The target was a SnoaL-like domain-containing protein from Frankiaceae, possibly a single domain of the full protein. Its binding site combined a helix, strands and loops, and the starting design was a helical minibinder of 84 residues.

Target sequence: MDGEPTAKSDAVVRIVDGLLAAWREPDQDERTRRLEGCVAGTVVFTNPATRVEGPAGISAHIAQVRDRLPGYLPVRTSGIDIHHDHARFEWSLRDSAGNVGLRGFDILKFDSAPAILAVTSFFGPIPRITYTYGSTNGSNEGPSG

Starting binder: SDMSGMTLEEILEEVKKIAKEMKKEGHTLHSILFVIPLGVAKAMTPEKRKQYMKVSDKMEDGDLETADEIAEFVKNILEGKKIN

Predicted starting complex, target first:
């Protein structure tokens, strides 16, 4: 059995958890500084609500979400799936009582340092793929009987 | 950002605008339901915001298909109506 963890996998876990931990920092300038420890200066962060660039852009987006949804913070709810220069993990946004308000997953790209180059977030439970190209409506009807 | 004085009608118009724009771009229901409180959360009481987030988390694609259905869902939360 090959040993685990590796130096690469440890470093990737560190930058993923650093990204999530930034949400817990209420001060926008300090949050930016913390993000600089895990994301590249050229990072692009996208989710359904926004596309932002750079540590300061991510920090400002976090500030907006914290302001509009006070008390909700993300927790990583899966291991981290890593291959080549990409990582994937699941998370939930939880209030102080532990109630889940949103679930989602992220796909990251990182450089050799590693530093996060790109974050793509999708919201909700992982949806089933229910259509093929060329359809804008779900063509899959529920089971008959 | 100063949304605290919005009427119900104004809130629901903003909800419909968000939903229509996001549906046009192919966003899923969960994505739309998360963006809505970013736009109108300050118009909700903390209790109603909490209820909104709990019910939204449990929805699946197809539970609300149109912007009007999404606005009706938000209206029901804001009015304290029972949500299934």
């Amino acid at each position: 059995m090959d040993g685990e963890p590796t130096a690469k996998s440890d470093a990737v876990v560190r930058i993923v958890d650093g990204l999530l931990a930034a949400w817990r920092e209420p001060d926008q300038d300090e949050r930016t500084r913390r993000l600089e420890g895990c994301v590249a200066g050229t990072v692009v962060f996208t989710n359904p609500a926004t596309r932002v660039e750079g540590p300061a852009g991510i920090s400002a987006h976090i500030a907006q979400v914290r302001d509009r949804l006070p008390g909700y913070l993300p927790v990583r709810t899966s291991g981290i799936d890593i291959h080549h220069d990409h990582a994937r993990f699941e998370w939930s946004l939880r209030d102080s009582a532990g109630n889940v308000g949103l679930r989602g997953f992220d796909i990251l790209k990182f450089d050799s340092a590693p530093a996060i180059l790109a974050v793509t977030s999708f919201f909700g439970p992982i949806p089933r793929i229910t259509y093929t190209y060329g359809s804008t409506n779900g063509s899959n009807e529920g089971p008959s009987g | 950002s100063d949304m605290s004085g919005m009427t119900l009608e104004e809130i629901l118009e903003e909800v419909k605008k968000i939903a229509k724009e996001m549906k046009k771009e192919g966003h899923t229901l969960h994505s739309i339901l998360f963006v809505i409180p970013l736009g109108v959360a300050k118009a909700m009481t903390p209790e109603k915001r909490k209820q909104y987030m709990k019910v939204s988390d449990k929805m699946e694609d197809g539970d609300l298909e149109t912007a009007d259905e999404i606005a009706e869902f938000v209206k029901n939360i804001l009015e304290g109506k029972k949500i299934n």

The target presented nonpolar side chains at P48, A49, V65, L69, L102 and F123, with charged D67, R68 and R103 nearby. Binder helix 2 lay across this surface, while helix 3 reached the target around P70, Y72, V100 and G101. All structures and effects on binding were computed, not measured, and reflected how a prediction rated each interface. Each design was compared with the parent sequence, meaning the best one obtained up to that point.

## Design 1: position 53

M53Q left predicted affinity about unchanged. In helix 3, methionine had rested against target L69, Y72 and G101, whereas glutamine hydrogen-bonded to the G101 backbone. The pose shifted: binder H30 gained backbone hydrogen bonds with target F123 and P125, while binder F34 traded L69 and L102 for G124. Gains and losses apparently balanced, and the parent sequence stayed.

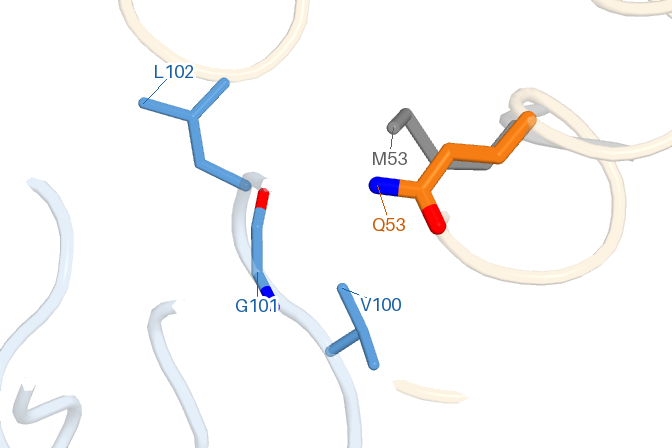
M53Q near target V100, G101 and L102, with the old binder laid onto the new pose (old side chain gray, new orange, target residues blue). Here and below, any dashes link polar atoms that lie close in one sampled model; the text counts only contacts that most of the models share.

## Design 2: positions 1, 22, 34 and 49

Predicted affinity fell with S1P+M22I+F34Q+R49S, and no reliable pose emerged. Binder S1 and M22 had only grazed the target, but F34 had engaged target L69, L102 and F123, and R49 had met L69 and P70. A polar amide in the hydrophobic patch was a plausible cause, though no substitution was isolated.

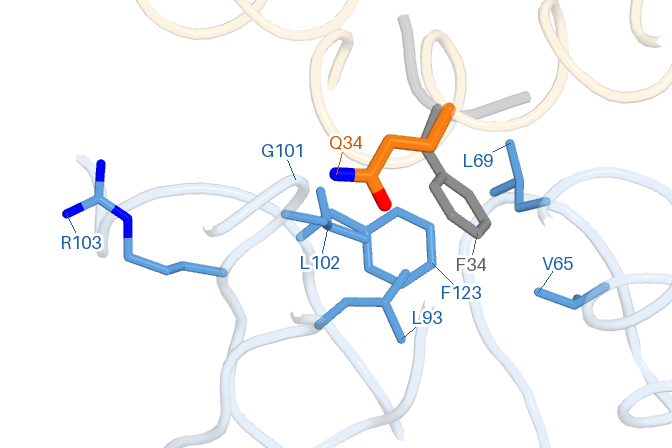
F34Q laid onto the earlier pose, near target L69, L102 and F123.

## Design 3: position 53

The predicted effect of M53S was neutral. Serine kept no lasting target contact, and the pose shifted with the same gains and losses elsewhere as for M53Q. Methionine's packing therefore seemed dispensable when the binder could resettle, but M53 was retained.

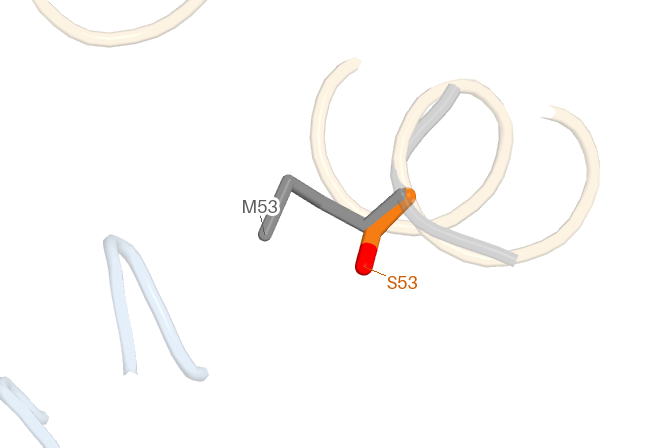
M53S, with the old binder laid onto the new pose and no target residue close enough to draw.

## Design 4: position 57

D57S raised predicted affinity greatly. This helix 3 aspartate had formed a salt bridge and a backbone hydrogen bond with target R103. Serine gave these up, stayed against V100 and G101, and hydrogen-bonded to the V100 backbone. Binder F34 also gained target V65, while R49 lost L69. A small, neutral hydroxyl probably suited this backbone edge better than a carboxylate, which is costly to strip of water. This design became the parent sequence.

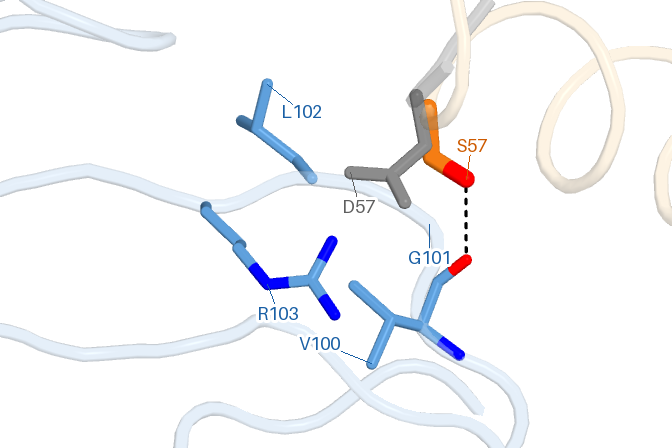
D57S beside target V100, G101 and R103.

## Design 5: position 38

With L38Q, predicted affinity dropped sharply. The helix 2 leucine had nestled against target V65 and R68, and its replacement left the binder without a dependable placement. Glutamine is similar in size but polar, suggesting that this spot required a hydrocarbon surface.

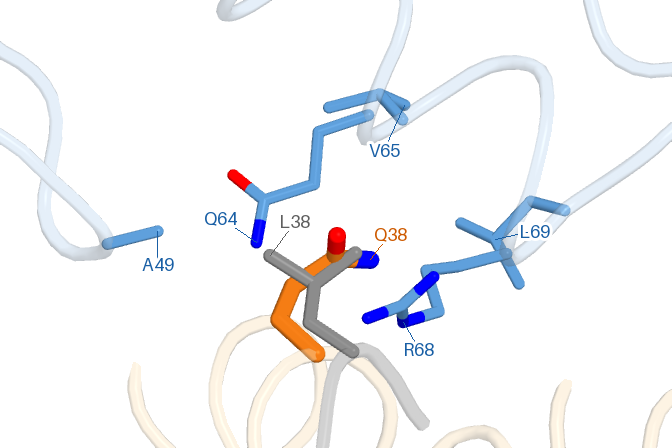
L38Q among target V65, R68 and L69.

## Design 6: positions 30, 41, 54 and 61

H30L+A41Q+K54M+D61L had a strongly negative predicted effect, and the complex could not be modelled with confidence. Binder H30 had covered target F123, G124 and P125, and A41 had sat against R68; K54 and D61 were peripheral. Lost polarity at position 30 or added bulk at 41 might have contributed, but the effects could not be separated.

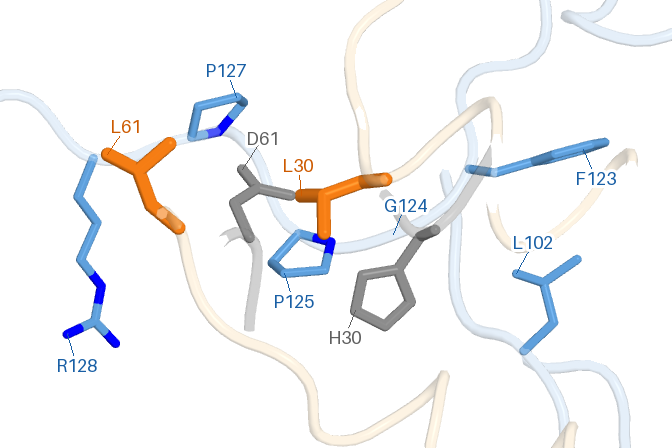
H30L and D61L near target F123, G124, P125 and P127.

## Design 7: position 38

Predicted affinity fell steeply with L38W. No trustworthy pose replaced the one in which leucine met target V65 and R68. Tryptophan is hydrophobic but much larger, so together with L38Q this implied that the position needed both nonpolar character and moderate size.

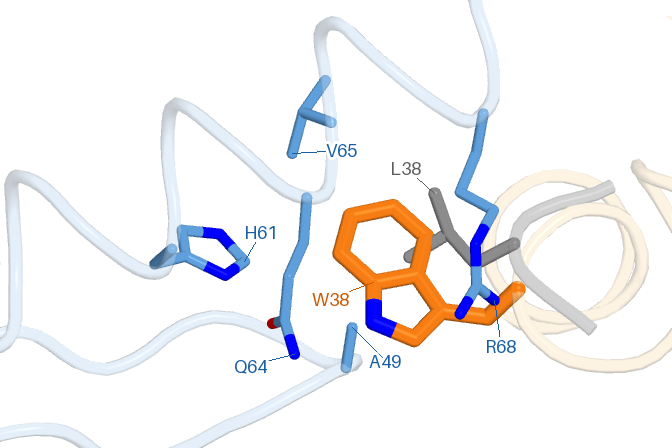
L38W near target Q64, V65 and R68.

## Design 8: positions 34, 49, 54 and 61

The predicted effect of F34L+R49Q+K54L+D61H was markedly negative, with the binding mode left uncertain. Binder R49, K54 and D61 had made only glancing contacts, whereas F34 had spanned target V65, L69, L102 and F123. Leucine may have filled that patch too poorly, although the accompanying substitutions prevented a firm assignment.

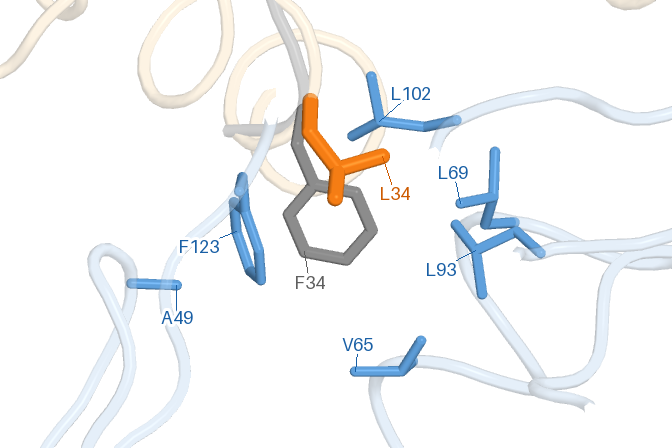
F34L among target V65, L69, L102 and F123.

## Design 9: position 30

H30N made no appreciable difference to predicted affinity. Asparagine in helix 2 kept histidine's contacts with target F123 and G124 but lost P125. A compact polar side chain thus appeared sufficient beside this loop. The parent sequence kept H30.

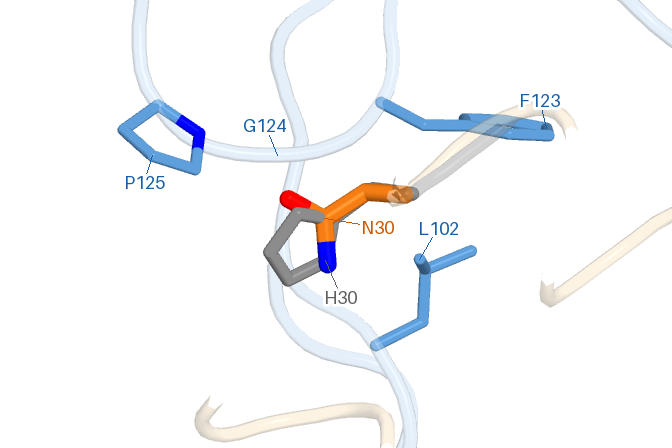
H30N beside target F123, G124 and P125.

## Design 10: positions 31, 34, 38 and 41

S31D+F34H+L38N+A41Q lowered predicted affinity substantially and yielded no credible pose. These helix 2 residues had formed a continuous face, with S31 on target P48, F34 on the patch around L102, and L38 and A41 on R68. Making the whole face more polar probably mismatched the surface beneath it, consistent with L38Q.

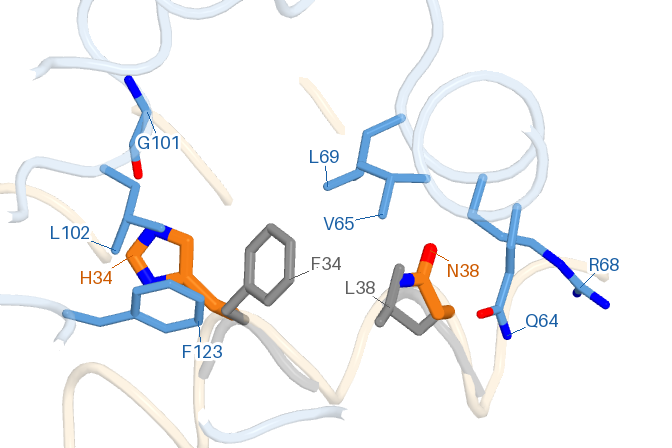
F34H and L38N laid onto the earlier pose, near target V65, R68, L69 and F123.

## Design 11: positions 27, 30, 49 and 61

A large fall in predicted affinity followed H27L+H30F+R49M+D61S, and the binder's position became unclear. Binder loop residue H27 had leaned on target P48, and H30 on F123 to P125, while R49 and D61 were marginal. Greater hydrophobicity at the rim did not help in this combination, though no single substitution could be blamed.

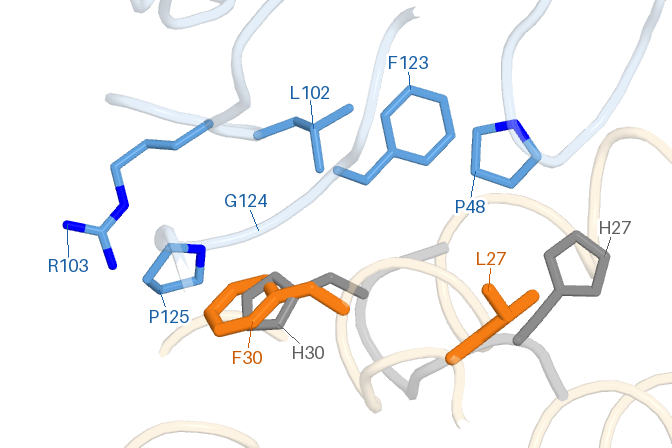
H27L and H30F near target P48, F123, G124 and P125.

## Design 12: position 37

Predicted affinity rose with P37E. Both proline and glutamate touched target L69, so the contacts did not explain the gain. Proline lacks the amide hydrogen used in helical hydrogen bonding, and removing it may have regularized helix 2. The substitution joined D57S in the parent sequence.

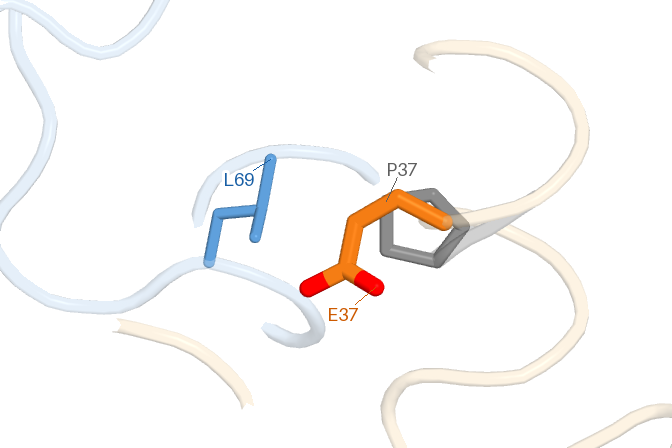
P37E beside target L69.

## Design 13: position 34

F34V was strongly negative in its predicted effect. Phenylalanine had bridged target L69, L102 and F123, and with valine no convincing pose remained. This isolated substitution suggested that a short hydrophobic side chain could not replace the ring's reach, in line with the combinations containing F34Q, F34L and F34H.

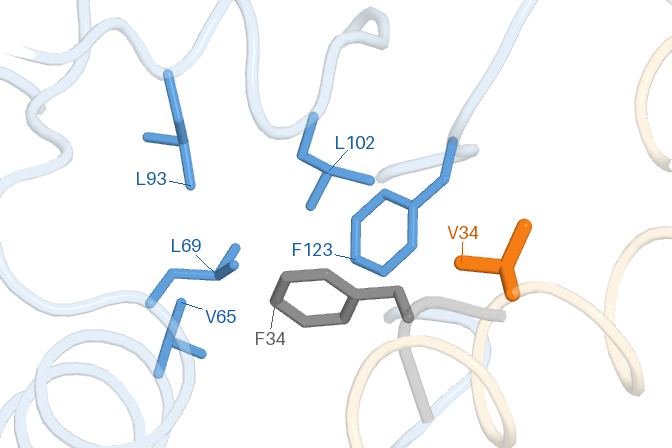
F34V facing target L69, L102 and F123.

## Design 14: positions 1, 30, 37 and 82

S1M+H30N+E37A+K82I increased predicted affinity. Binder M1 made a backbone hydrogen bond with target R68, which serine had only brushed. N30 again held F123 and G124, A37 lost contact with L69, and position 82 remained uninvolved. H30N alone had been neutral earlier, and the gain could not be credited to any one substitution. Alanine's success here fitted the idea that position 37 benefited from losing proline. All four substitutions were carried forward.

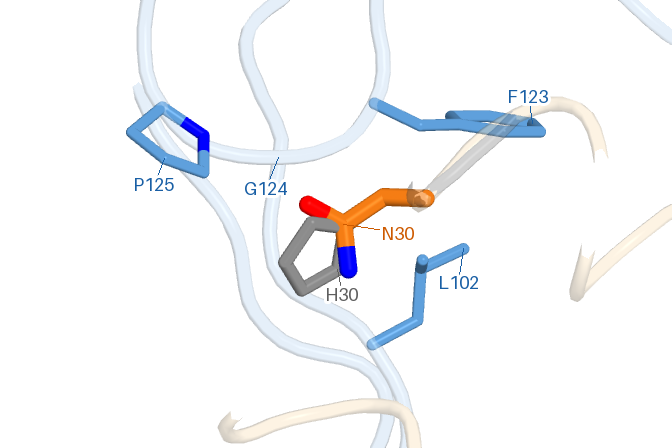
H30N near target L102, F123 and G124.

## Design 15: positions 30, 53, 57 and 82

The predicted effect of N30Q+M53F+S57D+I82K was negative. Binder Q30 lost target F123, F53 kept methionine's partners, and D57 exchanged the V100 and G101 contacts for a salt bridge with R103. Position 82 still made no steady contact. Elsewhere, binder F34 gained target L93 and K42 gained D67, but L38 lost R68. Given the earlier D57S result, the returning aspartate was a likely, though unproven, contributor. The parent sequence was kept.

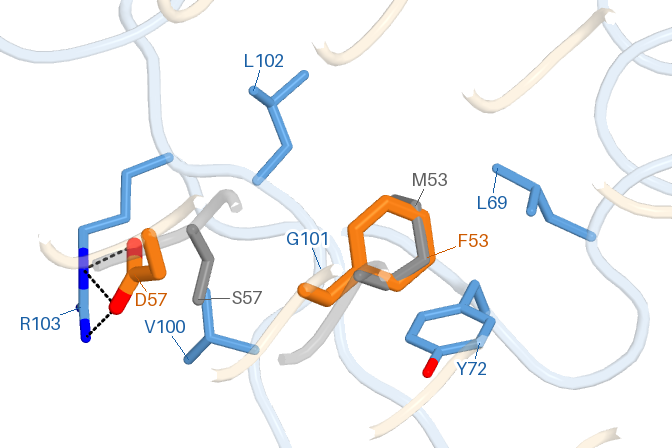
M53F and S57D near target L69, Y72, V100, G101 and R103.

## Design 16: position 41

A41F reduced predicted affinity. Alanine in helix 2 had fitted against target R68, whereas phenylalanine met L69 instead. Binder M53 lost L69, and F34 gained target A49. The ring seemed to displace existing packing more than add to it, and it was not adopted.

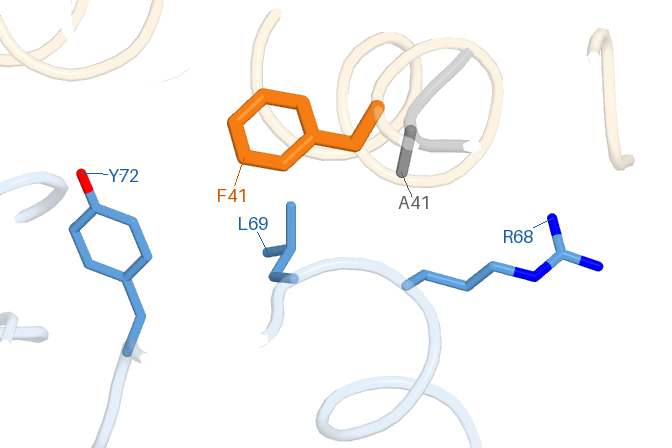
A41F near target R68, L69 and Y72.

## What the predictions favored

Design 14 was the best overall, carrying S1M+H30N+P37A+D57S+K82I relative to the start. Its predicted affinity was far higher, and its interface was modelled with confidence.

Final binder: MDMSGMTLEEILEEVKKIAKEMKKEGHTLNSILFVIALGVAKAMTPEKRKQYMKVSSKMEDGDLETADEIAEFVKNILEGKIIN

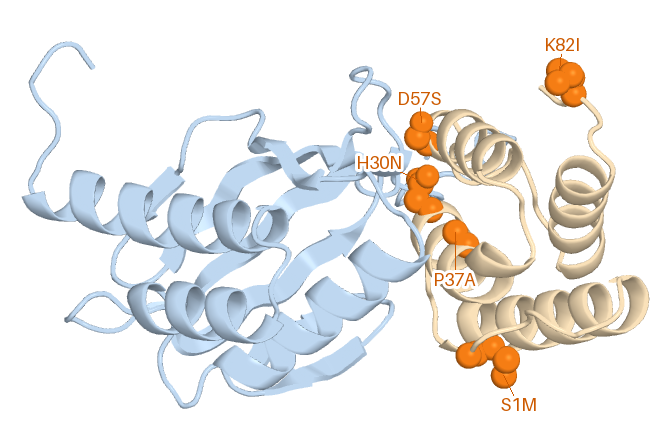
The final complex, with the target pale blue, the binder pale orange and side chains differing from the start as orange spheres.

The predictions favored an interface built on binder F34 and L38: an aromatic ring over target L69, L102 and F123, and a medium-sized aliphatic side chain against V65, R68 and L69. Around them, binder H27 and S31 covered target P48, V35 met A49, and K42 formed a salt bridge with D67, although none of these was tested alone.

The other positions suited modest side chains. Binder position 57 favored serine against the target V100 backbone, position 41 alanine beside R68, and position 30 histidine or asparagine beside F123 and G124. Position 37 accommodated helix-compatible glutamate or alanine, and position 53 was permissive. The predictions argued against shrinking F34, making L38 polar or bulky, placing a large ring at 41, keeping proline at 37, and using aspartate at 57, despite its salt bridge with target R103.